User: The target is the bacillithiol system redox-active protein YtxJ, from the DPANN group.

Target sequence: MFKEIPSLKEVLEESKGYPVLIYKHSATCGKSASAQREVESYMGHFGEDVYRLVVQTERPLSDEIAETLNVKHETPQLIGVSNSRLLFVLNHDGINKADIERIISRENI

Starting minibinder: HYYLGIAVDENGNLLDVTIREKDGRLFVYIRKDGFWYRREARIERQLSPTEMILQLENQRLHVRIISSQ

Folding the sequences together gives this model.
Amino acid sequence: MFKEIPSLKEVLEESKGYPVLIYKHSATCGKSASAQREVESYMGHFGEDVYRLVVQTERPLSDEIAETLNVKHETPQLIGVSNSRLLFVLNHDGINKADIERIISRENI
Amino acid sequence: HYYLGIAVDENGNLLDVTIREKDGRLFVYIRKDGFWYRREARIERQLSPTEMILQLENQRLHVRIISSQ
């Protein structure tokens, strides 16, 4: 399920154990609805949570994430963090279940 | 909360693993060859407070826990 971000510091600390996903949603962007459905599909299939922020109501946090991780802000945007560092960024139509799974949920080990 | 451990797979390979419980389900995260792998697991056998055999879909891991967060 989507979770509220407690703080970027806490998210970065959590990422030391496993990859953590942050989804930036725009309430006014047409592509955000389909991106959100793709992230929800990923979460449902793997039983995983994703942190979400809505840029319209959480702009300082959105800016902090972009600055701290050195990521160009986009919406919709999915950011993966591992060991307190940027793992990947997917923007707009690049946010889809198959691409997320390719990065962090491979079937065979 | 998660647990950091070292696992030995069925081929004898050493793997760094993270074990996480979520909603009564157990998950293993493995970093291998630059990729992350996430698998659901169950405890096949508890050998000690910090050592266990985990069953994944198609393999077993012998795991020793080294720390928790």
């Amino acid at each position: 399920m989507f979770k509220e971000i407690p703080s970027l510091k806490e998210v970065l600390e959590e990422s030391k154990g496993y990859p953590v996903l942050i989804y930036k949603h725009s309430a006014t962007c047409g592509k955000s609805a389909s991106a959100q459905r793709e992230v929800e599909s990923y979460m449902g299939h793997f039983g995983e949570d994703v942190y979400r922020l809505v840029v319209q109501t959480e702009r300082p946090l959105s800016d902090e994430i972009a600055e701290t991780l050195n990521v160009k802000h986009e919406t919709p945007q999915l950011i993966g963090v591992s060991n307190s560092r940027l793992l990947f960024v997917l923007n707009h139509d690049g946010i889809n279940k198959a691409d997320i799974e390719r990065i962090i949920s491979r079937e065979n080990i | 909360h998660y647990y950091l451990g070292i696992a030995v797979d069925e081929n004898g390979n050493l793997l760094d693993v993270t074990i996480r419980e979520k909603d009564g389900r157990l998950f293993v995260y493995i970093r291998k060859d630059g990729f992350w792998y996430r698998r659901e697991a169950r405890i096949e056998r508890q050998l000690s407070p910090t050592e266990m055999i985990l069953q994944l879909e198609n393999q077993r891991l012998h795991v020793r826990i080294i720390s928790s967060q």

Reply: All structures and outcomes here are computed, so every statement about binding is a prediction and not a measurement.

User: What happens if the binder's Asn13 goes to Gln?

Reply: Asn13, on the second strand, has no stable contact with the target. The variant scores level with the starting sequence, which remains the working design. Gln reaches nothing either, so the longer amide seems to have nothing to offer here.

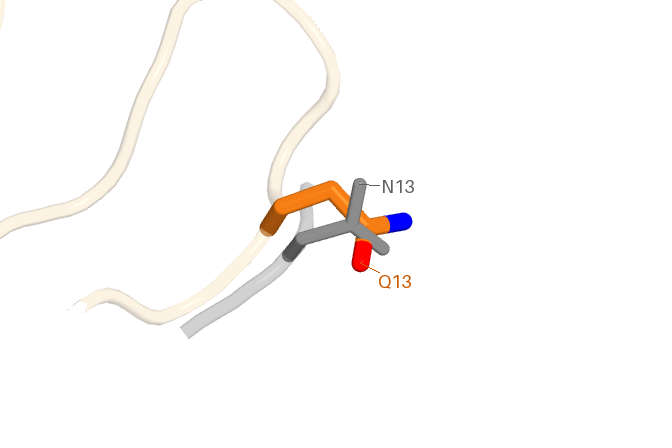
Asn13 to Gln, with the old side chain in gray and the new in orange; target residues are blue in close-ups, but none is near enough here. Only one of the repeated predictions is pictured each time, with dashes for its possible hydrogen bonds; the text goes by what most predictions agree on, which may be fewer bonds.

User: And Val8 to Ile, on the first strand?

Reply: Val8 makes no lasting target contact. Predicted affinity is about the same, and the edit is not kept. Ile also stays clear of the target, while the binder's Lys22 stops resting against target Glu48.

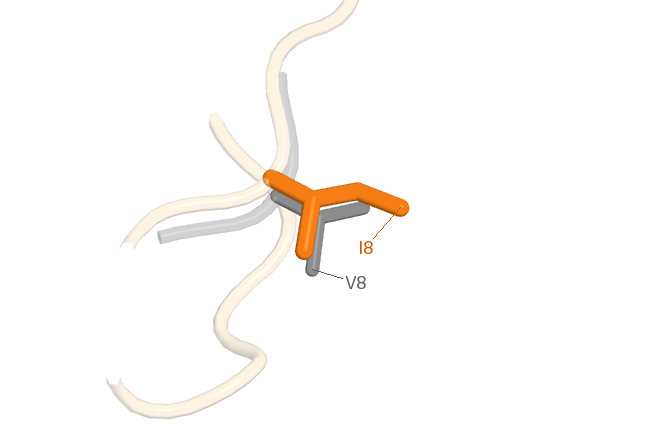
Val8 to Ile, with no target residue close enough to draw.

User: What about Phe27 to Ile?

Reply: Phe27, on the third strand, only grazes the target's Phe46 and Gly47. This variant is predicted to bind more tightly and becomes the working design. Ile makes no steady contact, but the binder's Trp36 gains a backbone-to-backbone hydrogen bond with target Arg106. Binder Lys22 and Arg39 lose their packing against target Asp49 and Ile109, respectively. Perhaps the smaller side chain, whose branched shape suits a strand, lets the sheet settle differently.

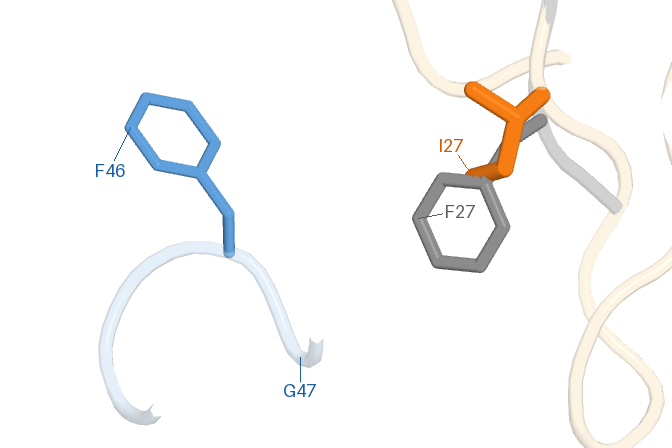
Phe27 to Ile, beside target Phe46 and Gly47.

User: Suppose Val8 to Ile is made again, now alongside Ile27?

Reply: Val8 still has no regular partner on the target. The variant scores far above the working design and replaces it. Ile8 has no partner either, yet binder Trp36 now packs against target Ser82, and binder Arg39 hydrogen-bonds to target Ser105. The extra carbon may help through the binder's own packing, though the contacts don't show how. The same edit made no difference earlier, so its value appears to depend on the surrounding sequence.

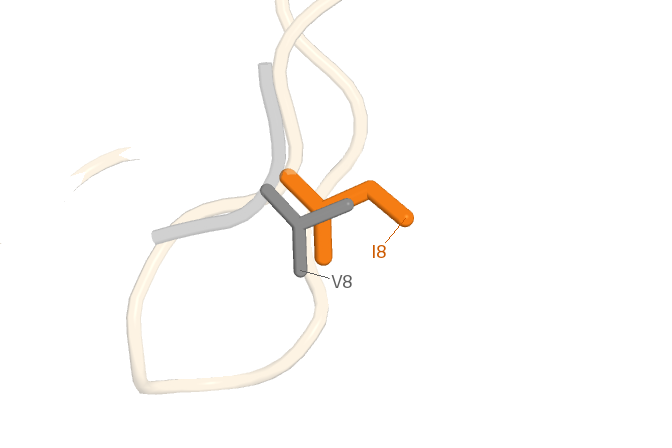
Val8 to Ile in the Ile27 background, with no target residue within drawing range.

User: How do Ile19 to Leu and Gln59 to Met fare together?

Reply: Ile19, on the second strand, does not engage the target, and Gln59, in a loop, just brushes target Ile109. Predicted affinity is higher, and both edits join the working design. Leu19 stays out of contact, while Met59 packs against Ile109. A flexible, nonpolar side chain plausibly suits that hydrophobic neighbor better than an amide, but the gain belongs to the pair, since neither edit is tested alone.

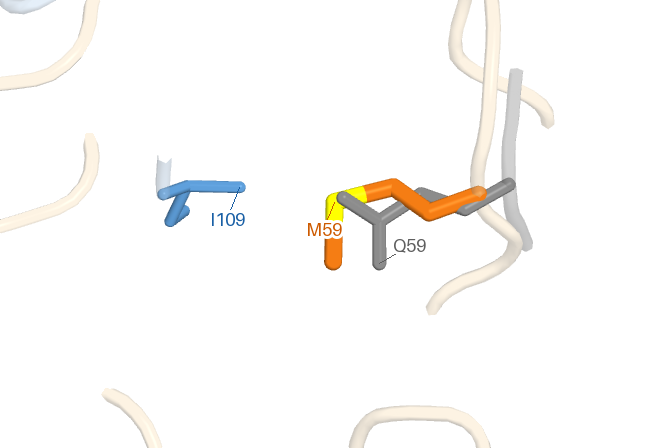
Gln59 to Met, next to target Ile109.

User: What comes of Leu4 to Lys with Phe35 to Glu?

Reply: Leu4, on the first strand, skims target Lys16 and Gly17, and Phe35, on the fourth, lies against target Arg106. The variant scores about even with the working design, so neither edit stays. Lys4 hydrogen-bonds to the backbone of Lys16, and Glu35 keeps the Arg106 packing and adds a salt bridge. Among other shifts, binder Tyr2 loses its bond to the backbone of target Glu13, and binder Trp36 leaves target Ser82. Gains and losses may cancel, and exposed salt bridges often add little because water competes for the charges.

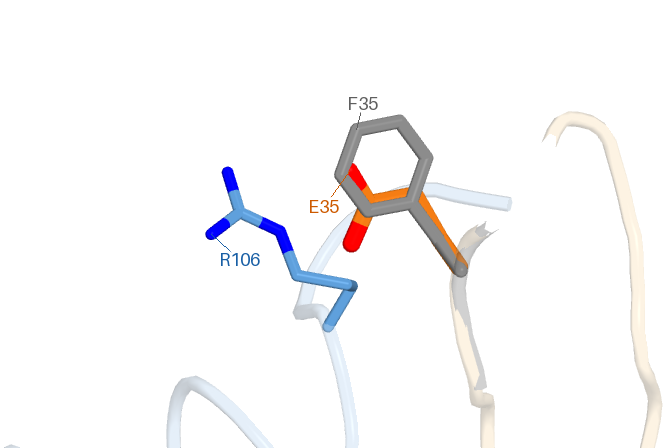
Phe35 to Glu, with target Arg106.

User: What does Lys22 to Asn do?

Reply: From the second strand, Lys22 forms a salt bridge with target Asp49, packs against Glu48 and hydrogen-bonds to the backbone of Gly47. The variant is predicted to bind more weakly than the working design and is set aside. Asn retains only the Gly47 bond, and binder Trp36 slips off target Ser82 and Leu87. A short, neutral side chain probably serves this acidic patch less well than a long, positive one.

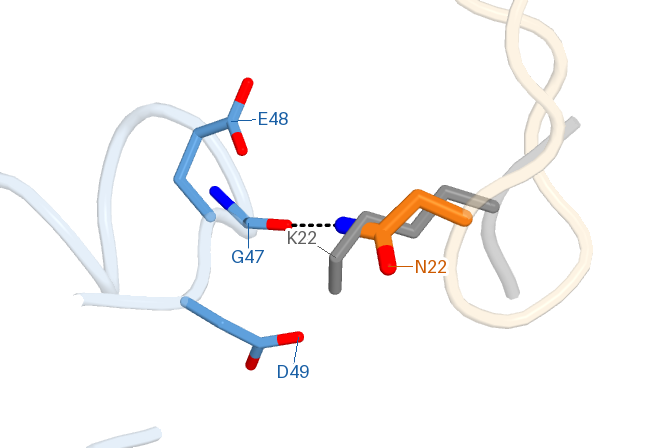
Lys22 to Asn, near target Gly47, Glu48 and Asp49.

User: And Tyr2 to His, paired with Arg25 to Asn?

Reply: Tyr2, on the first strand, hydrogen-bonds to the backbones of target Glu13 and Gly17 and packs against Glu14, Gly17 and Tyr18. Arg25, on the third, holds no steady contact. Predicted affinity is lower, and both edits are dropped. His2 keeps only the Tyr18 packing, and Asn25 has no partner. The shorter reach of His is the likelier cause, though the edits are not separated.

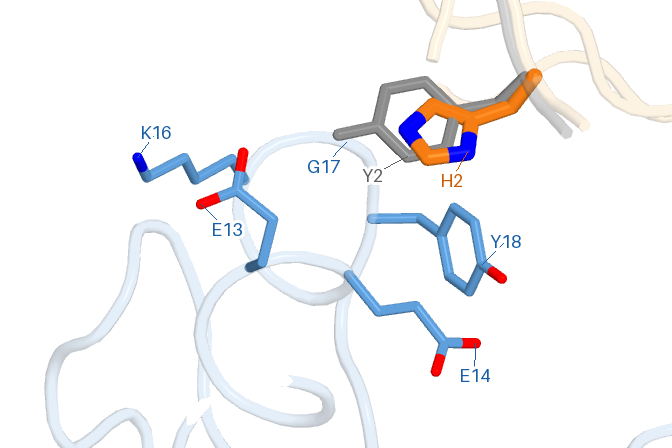
Tyr2 to His, with target Glu13, Glu14, Lys16, Gly17 and Tyr18.

User: What if Arg38 becomes Asn?

Reply: Arg38, on the fourth strand, packs against target Phe46 and Glu48, forms a salt bridge with Glu48 and hydrogen-bonds to the backbone of Phe46. Its own backbone bonds to target Ser105. This variant scores far below the working design. Asn keeps that backbone bond and adds another to Ser105, but lets go of Phe46 and Glu48. Arginine's length and charge seem necessary to link these two parts of the target.

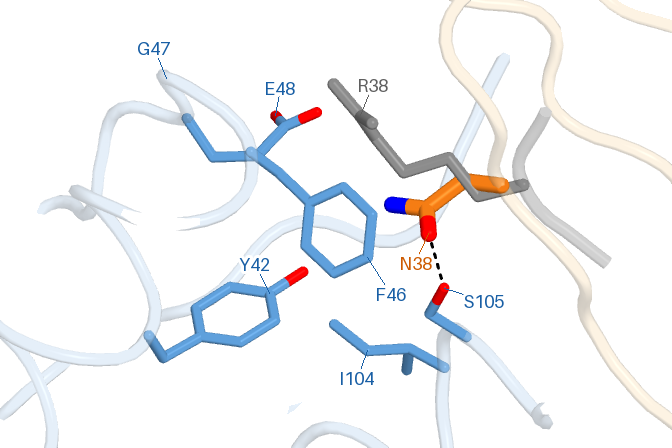
Arg38 to Asn, among target residues including Phe46, Glu48 and Ser105.

User: How about Phe35 to Trp?

Reply: Phe35 rests on target Arg106. With Trp, the binder is predicted to bind much more weakly, so Phe stays. The larger ring touches target Leu87 and Ile103 as well as Arg106, but binder Tyr2 loses its hydrogen bonds to target Glu13 and Gly17 and its packing on Glu14. The added bulk may shift the whole binder, buying local contacts at the expense of distant ones.

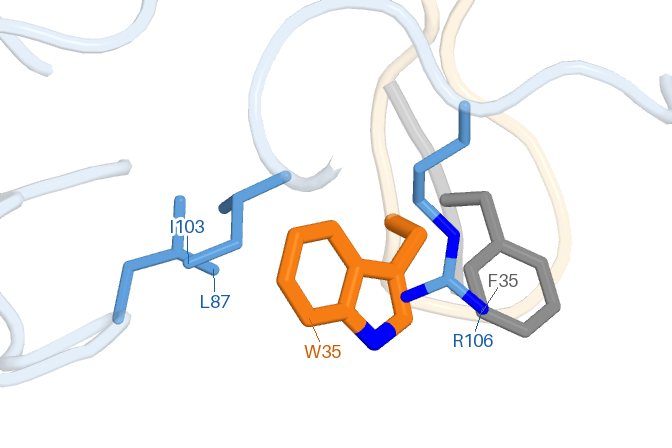
Phe35 to Trp, with target Leu87, Ile103 and Arg106.

User: What is the effect of Trp36 to Ile together with Tyr37 to Met?

Reply: Both are on the fourth strand. Trp36 packs against target Tyr18, Pro19, Ser82 and Leu87, hydrogen-bonds to Ser82 and pairs its backbone with that of Arg106. Tyr37 lies along target Arg106, Asn108 and Ile109. Predicted affinity is far lower, and neither edit is kept. Ile36 holds only Pro19 and Leu87, and Met37 merely grazes Ile104, Arg106 and Glu107. These hydrophobic replacements apparently cannot match the broad aromatic surfaces, though the share due to each is unknown.

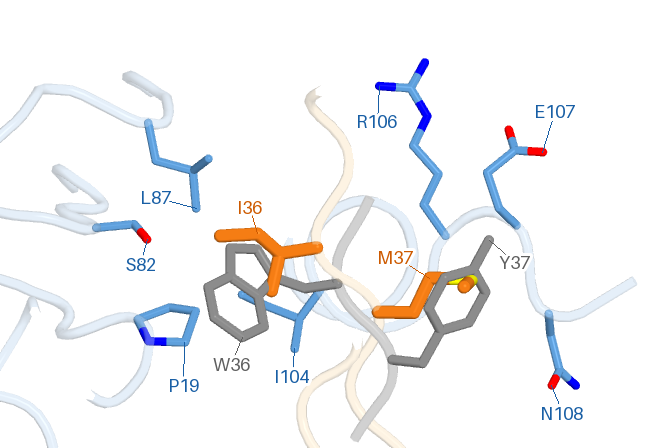
Trp36 to Ile and Tyr37 to Met, with target residues including Pro19, Ser82, Leu87 and Arg106.

User: And Asp9 to Ser?

Reply: Asp9, on the first strand, has no stable target contact. Predicted affinity is essentially unchanged, and the working design stands. Ser makes no contact either. Binder Tyr2 loses its bond to target Glu13, which suggests that this particular bond is dispensable.

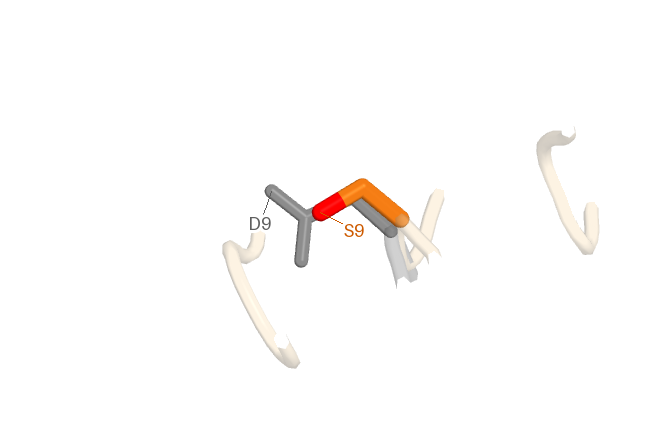
Asp9 to Ser, with no target residue near enough to show.

User: What about Asp16 to Glu?

Reply: Asp16 is on the second strand, without a steady target partner. The variant scores on a par with the working design and is not adopted. Glu keeps the charge and still finds no partner, which likely explains the indifference.

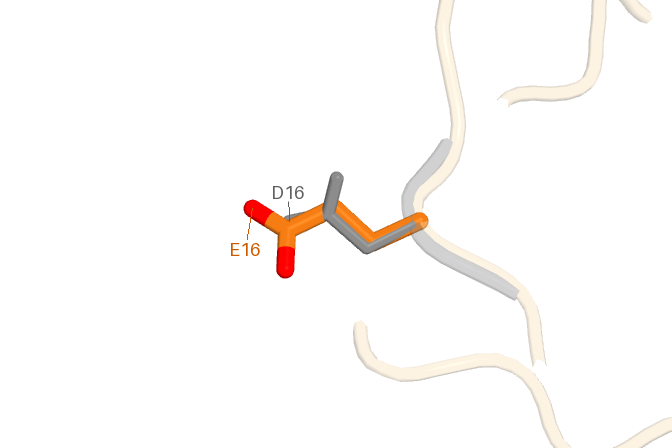
Asp16 to Glu, with no target residue in range.

User: How does Arg39 to Ser turn out?

Reply: Arg39, on the fourth strand, hydrogen-bonds to target Ser105 and to the backbones of Arg106 and Glu107. The variant is predicted to bind far more weakly, so Arg remains. Ser holds no lasting contact, and neighboring Arg38 loses its backbone bond to Ser105. Arginine can donate hydrogen bonds in several directions at long reach, which probably suits this target loop in a way a small hydroxyl cannot.

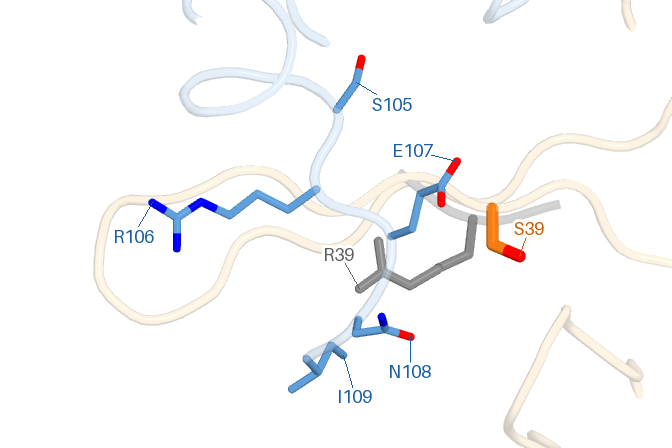
Arg39 to Ser, beside the target stretch from Ser105 to Ile109.

User: What happens with Arg20 to Asn?

Reply: Arg20, on the second strand, packs against and hydrogen-bonds to target Tyr18 and forms a salt bridge with target Glu48. Predicted affinity is much lower, and the edit is discarded. Asn hardly reaches Tyr18, and the salt bridge is gone. The position seems to need both length and positive charge to engage the ring and the acid together.

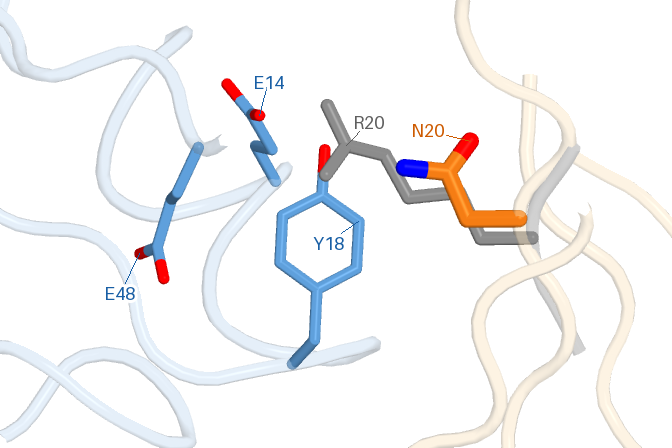
Arg20 to Asn, with target Glu14, Tyr18 and Glu48.

User: And Trp36 to Ser, by itself?

Reply: Trp36 spans target Tyr18, Pro19, Ser82 and Leu87, with hydrogen bonds to Ser82 and the Arg106 backbone. The variant scores far below the working design, which keeps Trp. Ser touches only Pro19, and binder Tyr2 loses its bonds to target Glu13 and Gly17. This single edit shows that Trp36 matters in its own right and, consistent with the Ile variant, suggests that its large ring anchors the interface.

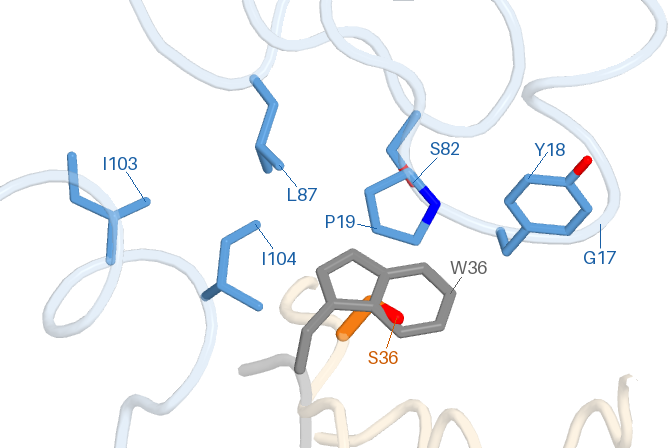
Trp36 to Ser, among target residues including Tyr18, Pro19, Ser82 and Leu87.

User: What about Ile43 to Val with Gln69 to Asn?

Reply: Ile43, on the fifth strand, has no regular target contact, and Gln69, at the binder's C-terminus, only brushes target Glu13. Predicted affinity stays about where it was, and neither edit is carried forward. Val43 remains out of contact and Asn69 still brushes Glu13, so these conservative trims appear to leave the interface alone.

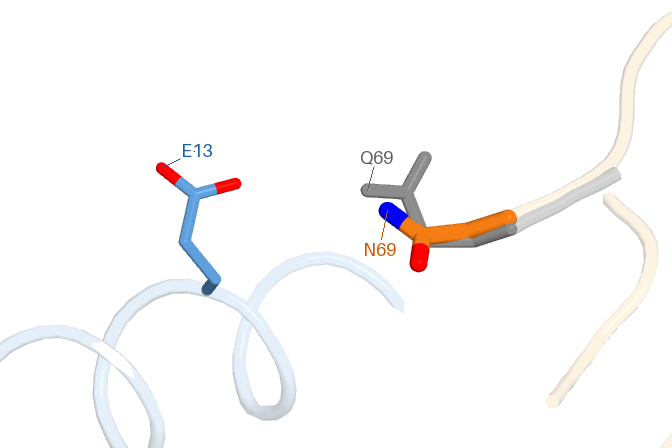
Gln69 to Asn, near target Glu13.

User: Suppose Thr18 to Ser is combined with Phe35 to Trp?

Reply: The binder's Thr18, on the second strand, packs against target Gly17 and hydrogen-bonds to its backbone, while Phe35 sits on target Arg106. This variant is predicted to bind much more weakly and is not kept. Ser18 and Trp35 preserve those contacts, but binder Tyr2 loses its bond to Gly17, Arg20 its bond to target Tyr18, and Trp36 its packing on target Ser82. Trp35 alone also scores far lower, so its bulk could account for this, leaving the effect of Ser18 unclear.

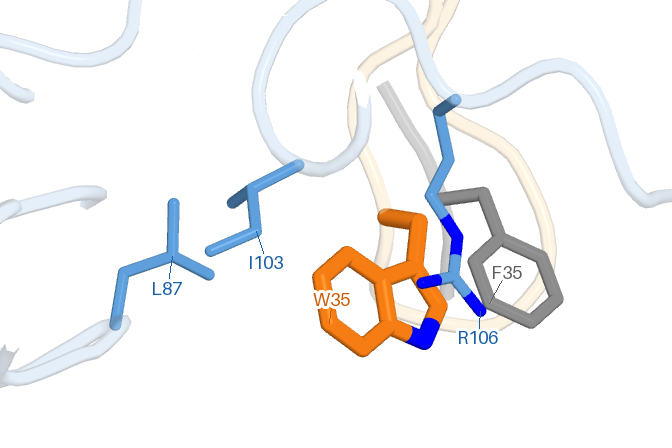
Phe35 to Trp in the Ser18 variant, with target Leu87, Ile103 and Arg106.

User: How do Tyr29 to Phe and Met59 to Lys do?

Reply: Tyr29, on the third strand, packs against target Tyr18 and hydrogen-bonds to target Glu48, and Met59 leans on target Ile109. Predicted affinity is far lower, so the working design is unchanged. Phe29 packs against Tyr18 and Pro19 but has no hydroxyl for Glu48. Lys59 still touches Ile109, though it brings a charge beside a hydrophobic side chain. Either edit, or both, could be responsible.

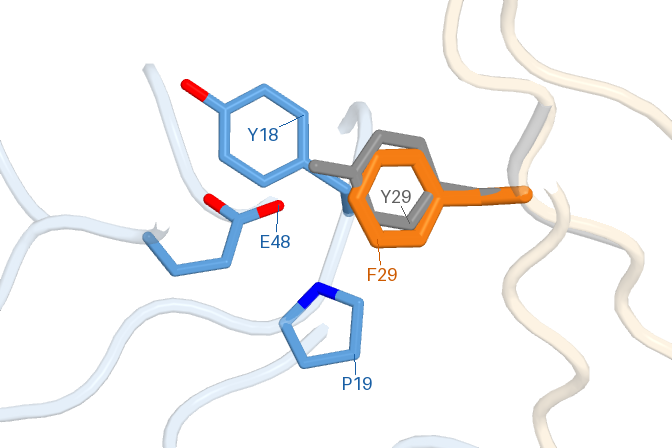
Tyr29 to Phe, with target Tyr18, Pro19 and Glu48.

User: Which design is best overall?

Reply: The working design, which carries Val8 to Ile, Ile19 to Leu, Phe27 to Ile and Gln59 to Met. It scores far above the starting sequence, and its interface is predicted with confidence.

Final sequence: HYYLGIAIDENGNLLDVTLREKDGRLIVYIRKDGFWYRREARIERQLSPTEMILQLENMRLHVRIISSQ

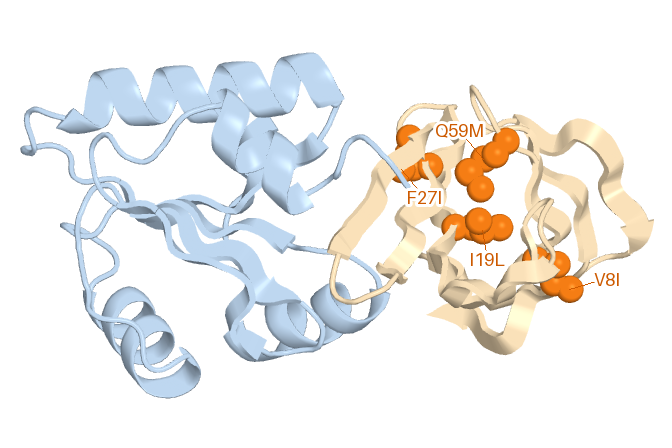
The whole final complex, with the target pale blue, the binder pale orange and the side chains that differ from the start as orange spheres.

User: What does this target want from a binder?

Reply: The predictions favor a sheet that presents aromatic rings and long, positive side chains. On the binder's fourth strand, Trp36 covers the target surface around Pro19, Ser82 and Leu87, Arg38 links target Phe46 and Glu48 to Ser105, and Arg39 bonds to the target loop from Ser105 to Glu107. On the second strand, Arg20 engages target Tyr18 and Glu48, and Lys22 pairs with target Asp49. Shortening any of these lowers predicted affinity, by a large margin for all but Lys22.

With less certainty, because the edits come in pairs, the predictions favor binder Tyr2 by target Gly17, Tyr29 with its hydroxyl toward target Glu48, Tyr37 along the target's C-terminal loop, and nonpolar Met59 against target Ile109. Away from direct contact, they prefer Ile at binder position 27 and, with that in place, at position 8.

The things to avoid are small side chains at the anchoring positions, loss of positive charge facing target Glu48 and Asp49, and a ring as bulky as Trp at binder position 35, where added local contacts come with weaker predicted binding.